Researcher: The target is a RelE family toxin from a Capnocytophaga toxin-antitoxin system, possibly just one domain of it: MVIRWSFEAKKDYHNSLDYWEEHNGSFEYSSKIIKAVEELELELSNTPLYLGRYSRELQMYVRDILKGRFLIYFTVNEAEDLIEIHYFRGVKQQSIE

The starting binder is a nanobody: DVQLVESGGGLVQAGGSLRLSCAASGFTISNSLLYWGRQAPGKGREWVSGILVRFDYIAYASSVKGRFTISRDNAKNTLYLQMNNLKPEDTALYYCVKVKLAGAYGDSGDDDYDYWGQGTQVTVSS

In silico complex, binder last:
């Protein structure tokens, strides 16, 4: 499956990377976030049996990375073989559910 | 065969500028996480600036913000570091690093460690 990021998801991802680099004064934690995102993207692109928790309110699947510290919200379009990532949220951010 | 070759180091007076290059081979930088680090004599390694090329995400250590600019040329498969207003404290061996990612975008997932260049020496005289 092909993975596409919405403009909003890319923006939230960048903001989270910036926040943690500024907070820590170091690139190391942001590197861990990036590694975990790519691991999830590889897993999702390989058509996993388990997609994630389904949020009825958002009508999206939800996966976490780094032991629940960040949430990734996405939809699956089977007709186009496409996964679209709509939101990227740190757990400390206000919930969108 | 992943290789990273740094160049552009040298001796420069305080307030001066240098441009470092990191020529990459054995992988395409367009889908990579790359960074510049440095190590001063008798000190530990310090992260300087990083880029996640696929997203055009760039970050800088606070000690170099506003003075250093990371960039790349995907066609030349090369990472750059423009260093302006250099200070004696910037004296170090500068190296580039390719961070191992999961390979979702054409990078291999089988290697468990990062690749390091040998570095280029920057010496800033007062």
């Amino acid at each position: 499956m092909v993975i596409r990021w919405s403009f909003e998801a890319k923006k939230d991802y960048h903001n989270s990377l910036d926040y943690w680099e500024e907070h820590n004064g170091s690139f190391e934690y942001s590197s861990k976030i990036i590694k975990a995102v790519e691991e999830l993207e590889l897993e999702l692109s390989n058509t996993p049996l388990y997609l994630g928790r389904y949020s009825r309110e958002l009508q999206m699947y939800v996966r976490d990375i780094l032991k629940g510290r960040f949430l990734i919200y996405f939809t699956v379009n089977e007709a186009e073989d496409l996964i679209e990532i709509h939101y990227f949220r740190g757990v400390k951010q206000q919930s969108i559910e | 065969d992943v290789q990273l070759v740094e160049s552009g180091g040298g001796l420069v007076q305080a307030g001066g500028s240098l441009r470092l290059s990191c020529a990459a081979s054995g992988f395409t930088i367009s889908n990579s996480l790359l960074y510049w680090g440095r190590q001063a004599p008798g000190k530990g390694r310090e992260w300087v600036s990083g880029i996640l090329v696929r997203f055009d995400y760039i970050a800088y250590a606070s000690s170099v913000k506003g003075r250093f600019t990371i960039s790349r040329d995907n066609a030349k498969n090369t990472l750059y570091l423009q260093m302006n207003n250099l200070k004696p404290e910037d004296t170090a061996l500068y190296y580039c690093v390719k961070v191992k990612l999961a390979g979702a975008y054409g990078d291999s997932g089988d290697d468990d460690y990062d690749y390091w260049g040998q570095g280029t020496q920057v010496t800033v005289s007062s």

With residues numbered sequentially along each chain, how does it sit?

Modeller: Mostly against the target's helices. In CDR2, F55 lies against target W5, K10, Y13 and H14, Y57 hydrogen-bonds to D18, and R54 forms salt bridges with E38 and E41. CDR3 covers target K35, E38, E39, E41 and L42, while L33 in CDR1 meets I34 and framework W47 meets F27. All structures and outcomes here are computed, with no experimental confirmation.

Researcher: Binder V53, in CDR2, makes no lasting contact with the target. Were the binder to carry V53I, how would it fare?

Modeller: Likely better, so V53I becomes the running best. I53 makes no lasting contact either, leaving the gain unexplained.

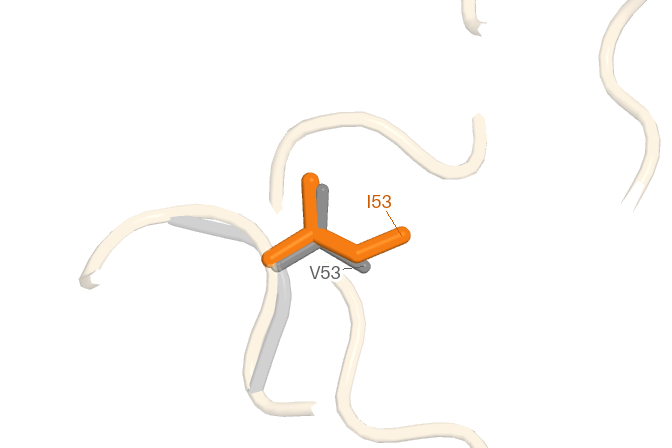
V53I, with no target residue near enough to draw; close-ups show the old side chain in gray, the new in orange and target residues in blue. The close-ups each come from a single predicted structure, whose polar contacts are dashed; some don't hold up in repeat predictions, and the text doesn't count them.

Researcher: K100 in CDR3 only grazes target K35. Would the K100E variant bind better or worse than the running best?

Modeller: Far worse, the prediction says. E100 still only grazes K35, the binder shifts, and its A102 loses target E38, E39 and L42. Added negative charge may suit this acidic stretch poorly.

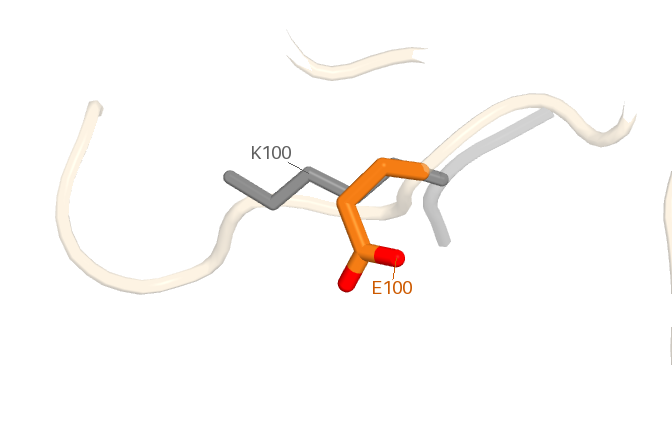
K100E, with no target residue near enough to draw.

Researcher: R54 in CDR2 has a salt bridge to target E41. Is the R54N variant expected to bind worse?

Modeller: Yes, far worse, and no reliable placement of the binder emerges. Short, neutral asparagine cannot replace that salt bridge, which probably anchors the loop.

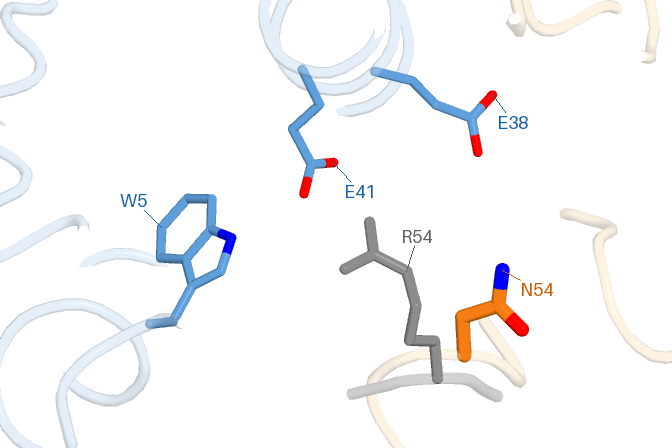
R54N, with target W5, E38 and E41.

Researcher: Y105 in CDR3 rests against the same E41 and hydrogen-bonds to it. How would a binder carrying Y105R fare?

Modeller: Likely far worse. Arginine could in principle pair with glutamate, but R105 holds no contact, and binder A102 loses target E38 and L42. The ring's fit seems more useful here than a complementary charge.

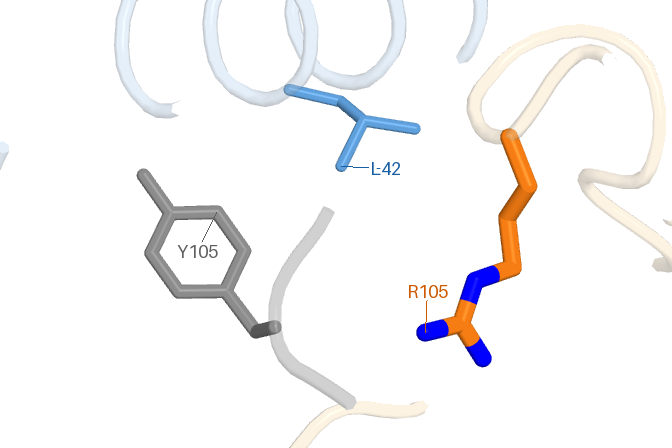
Y105R, with the old binder laid onto the new pose and target L42 drawn.

Researcher: L33 in CDR1 touches target F27 and I34, and L101 in CDR3 touches K35 and E38. Would L33F+L101I bind better or worse?

Modeller: Worse, as modelled. F33 adds target S31 and I101 adds E39, but the binder shifts and its Y57 loses F27 and the hydrogen bonds to D18. That displacement may be the cost, though neither mutation can be singled out.

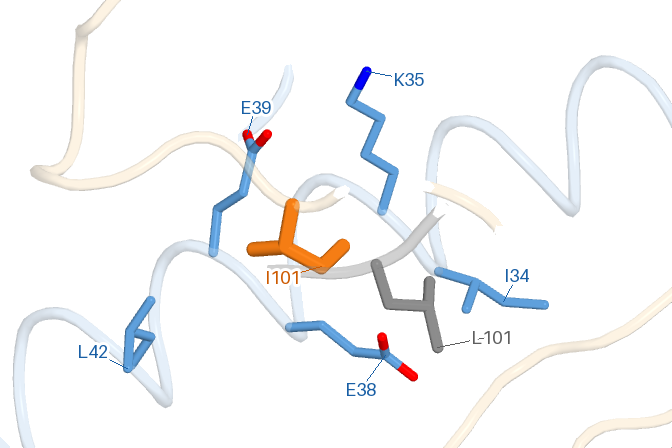
L101I, with target I34, K35, E38, E39 and L42.

Researcher: G103 in CDR3 just brushes target E38 and L42. Is G103K predicted to bind worse?

Modeller: Yes, far worse. The lysine finds no salt bridge and only skims L42, while binder A104 loses target E38 and E41. The loop may need glycine's small size or backbone freedom.

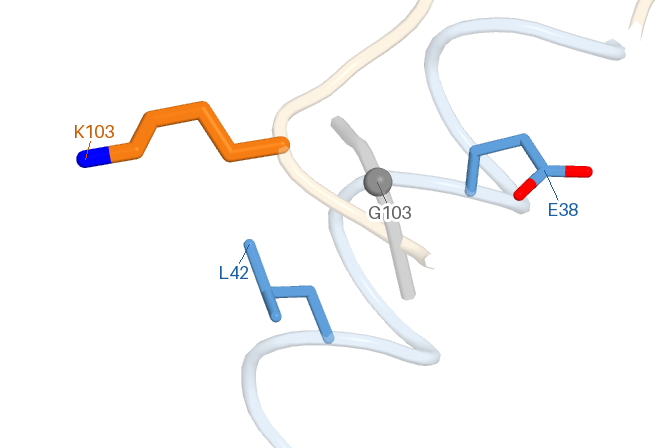
G103K, with target E38 and L42.

Researcher: F55 in CDR2 lies against target W5, K10 and Y13, with a backbone hydrogen bond to H14. How would F55L fare?

Modeller: Likely on par, so it is not kept. L55 retains W5, Y13 and the hydrogen bond but loses K10. Elsewhere, binder D114 gains a salt bridge to target K35, and Y57 trades F27 for E21. An aromatic ring appears dispensable at 55.

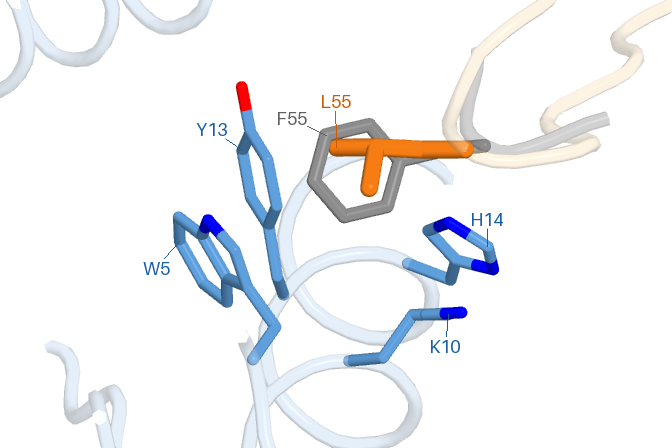
F55L, with target W5, K10, Y13 and H14.

Researcher: Would F55I, at that same site, bind better or worse than the running best?

Modeller: Worse, by the prediction. I55 keeps target Y13 and the bond to H14 but loses both W5 and K10. Isoleucine branches next to the backbone and probably cannot reach across the patch.

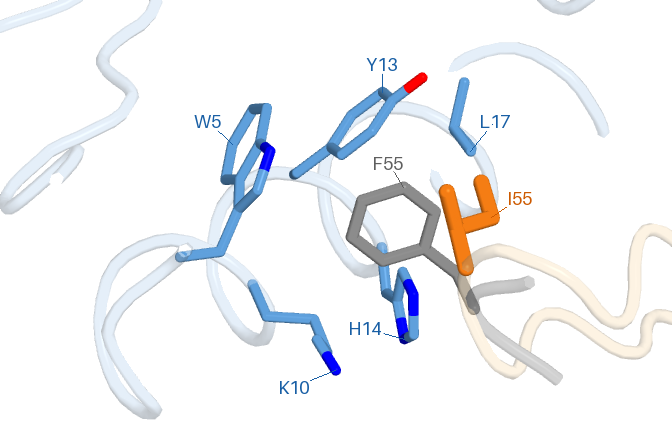
F55I, with target W5, K10, Y13, H14 and L17.

Researcher: Back to L101, which lies against target K35 and E38. Is L101N expected to bind worse?

Modeller: Yes, worse. N101 loses K35 and hardly meets E38. Leucine presumably covers the hydrocarbon stems of those charged residues better than a polar amide can.

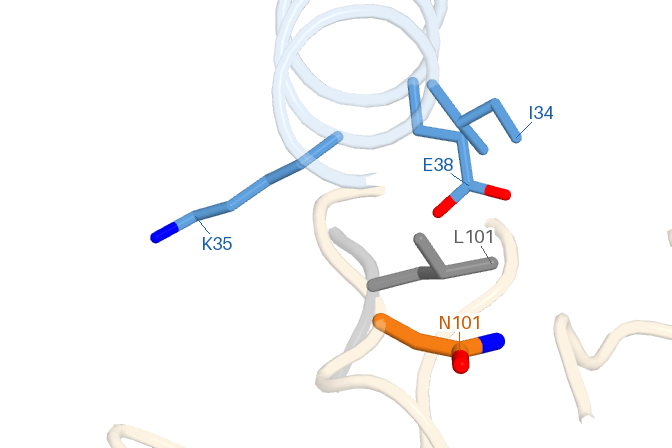
L101N, with target I34, K35 and E38.

Researcher: Were F55M to replace the phenylalanine over target W5, K10 and Y13, how would the design fare?

Modeller: Likely better, and it joins V53I in the running best. M55 keeps all three contacts and the backbone bond to H14. Its flexible, unbranched chain may fit more comfortably than the ring while reaching farther than leucine or isoleucine. Binder Y57 also gains a hydrogen bond to target E21, but that appears in poorer designs too.

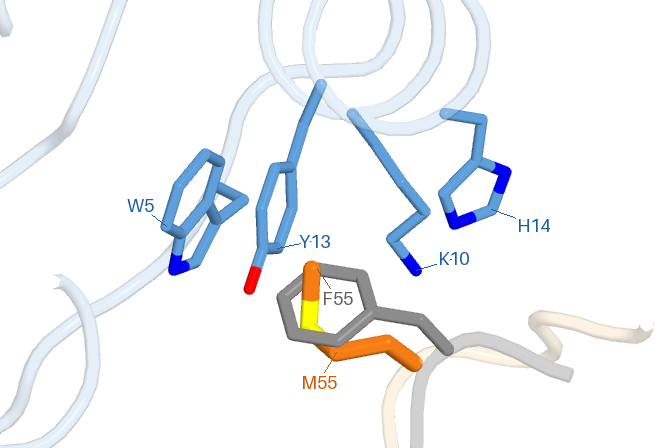
F55M, with target W5, K10, Y13 and H14.

Researcher: I58 in CDR2 has no persistent target contact. Would I58V bind better or worse?

Modeller: Neither; the prediction is about the same, and I58 stays. Valine makes no contact either, so the lost methyl group seems to matter little.

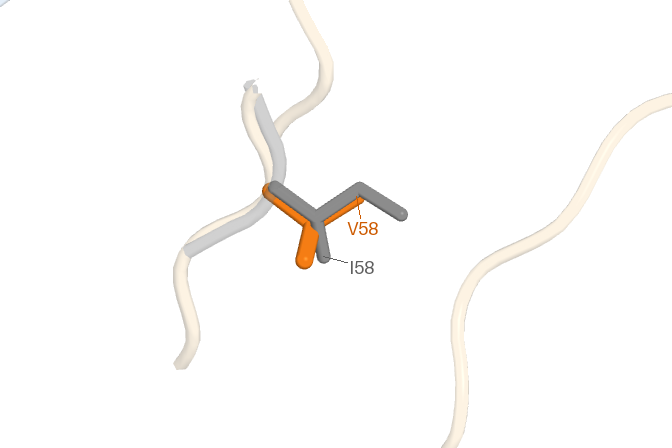
I58V, with no target residue near enough to draw.

Researcher: Y57 in CDR2 touches target H14, L17, D18 and E21, hydrogen-bonding to E21 and to D18's side chain and backbone. Is Y57N predicted to bind worse?

Modeller: Yes, far worse, with no dependable binding pose. Asparagine can form hydrogen bonds but probably lacks the reach and broad surface to span these residues.

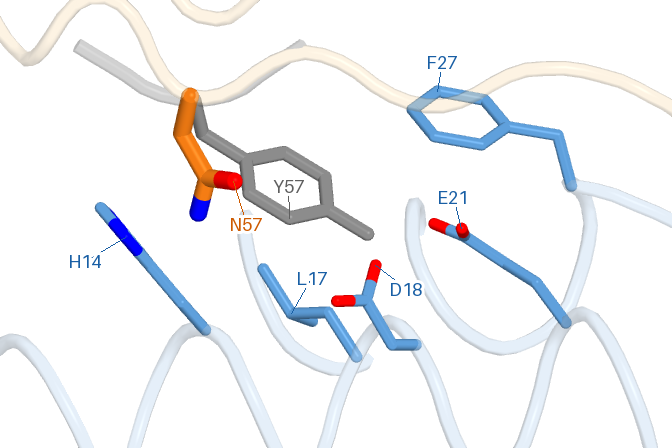
Y57N laid onto the earlier design's pose, with target H14, L17, D18, E21 and F27.

Researcher: Binder Y35 in CDR1 has no stable contact, while A102 in CDR3 touches target E38, E39 and L42. How would Y35L+A102P fare?

Modeller: Likely better, and both mutations enter the running best. L35 meets target F27, and P102 touches K35, E38 and E39. Binder G103 gains a backbone hydrogen bond to E38, and W47 reaches E21. Leucine may fill out the hydrophobic patch while proline stiffens the loop, but their shares cannot be separated.

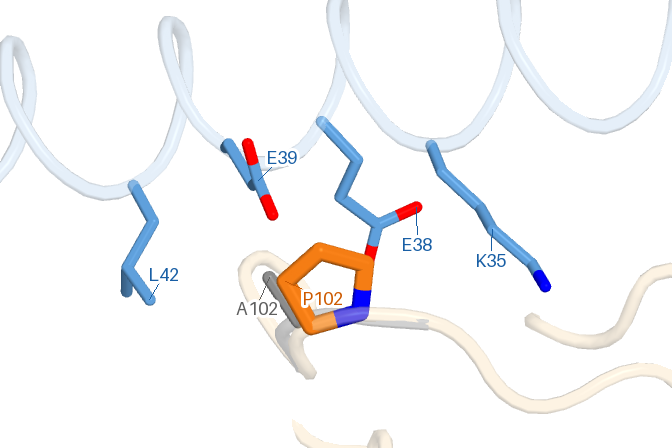
A102P, with target K35, E38, E39 and L42.

Researcher: L33 still rests on target F27 and I34. Would L33M bind better or worse?

Modeller: The prediction is worse. M33 keeps both and adds S31, yet binder W47 loses target E21 and S26. As with phenylalanine earlier, a side chain that reaches farther may disturb contacts elsewhere.

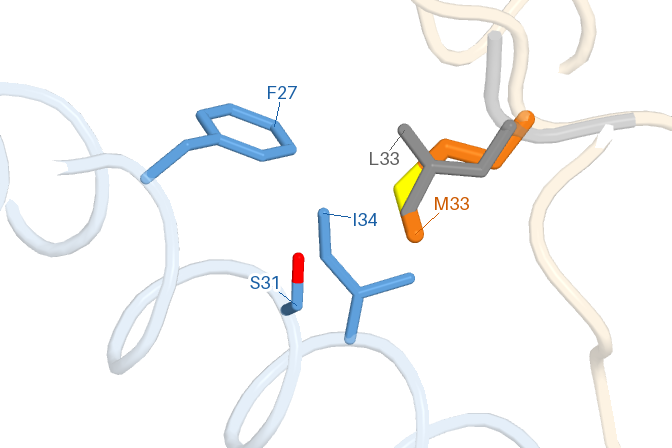
L33M, with target F27, S31 and I34.

Researcher: Binder L35 now leans on target F27. Is L35A expected to bind worse?

Modeller: Yes, worse. Alanine loses that contact, binder Y57 also loses F27, and W47 loses E21 and S26. Leucine's bulk seems to support this cluster, though that does not tell us whether it beats the original tyrosine.

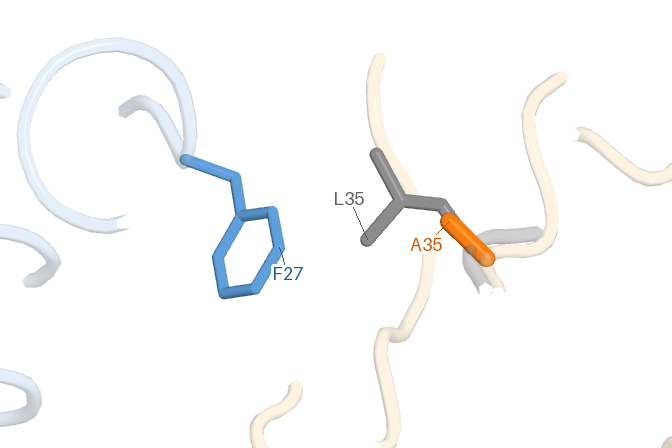
L35A, with target F27.

Researcher: Y57 now spans target H14, L17, D18, E21 and F27, with its hydrogen bonds to D18 and E21. How would Y57I fare?

Modeller: Likely far worse. I57 touches Y13, H14 and L17 but loses D18, E21 and F27, along with those hydrogen bonds. Since asparagine also fares badly, the site seems to need both the ring and its hydroxyl.

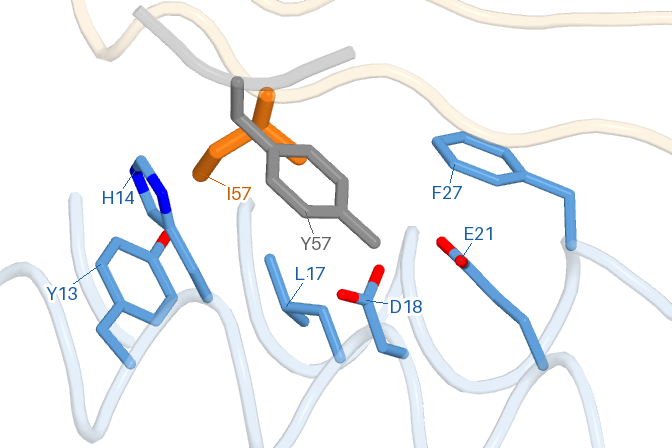
Y57I, with target Y13, H14, L17, D18, E21 and F27.

Researcher: Which design is best overall?

Modeller: Y35L+V53I+F55M+A102P, predicted to bind far better than the start, with a confidently modelled interface: DVQLVESGGGLVQAGGSLRLSCAASGFTISNSLLLWGRQAPGKGREWVSGILIRMDYIAYASSVKGRFTISRDNAKNTLYLQMNNLKPEDTALYYCVKVKLPGAYGDSGDDDYDYWGQGTQVTVSS

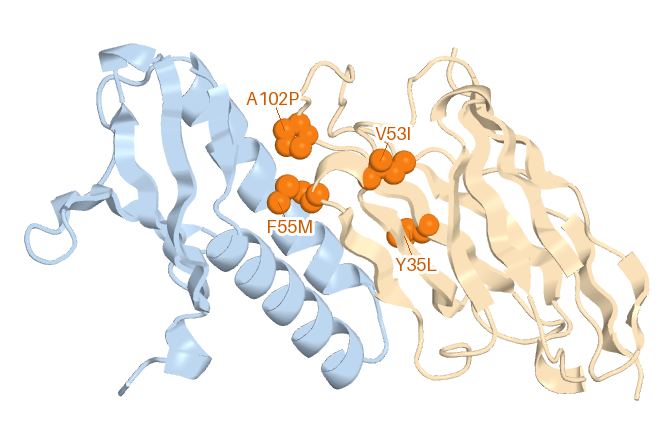
The final complex, with the target pale blue, the binder pale orange and side chains that differ from the start as orange spheres.

Researcher: What does this target want from a binder?

Modeller: The predictions favor three polar anchors: R54 and Y105 on target E41, and Y57 on D18 and E21. Around them they favor well-fitted hydrophobic side chains: flexible methionine at 55 over target W5, K10 and Y13, leucines at 33 and 35 by F27, and leucine at 101 along K35 and E38. Isoleucine is preferred to valine at 53 for no visible reason, and proline at 102 is supported only together with L35.

They disfavor shortening the anchors, isoleucine at 55, methionine at 33, alanine at 35 and asparagine at 101. They also argue against glutamate at 100, lysine at 103 and arginine at 105: even beside the target's glutamates, added positive charge does not appear to make up for a poorer fit.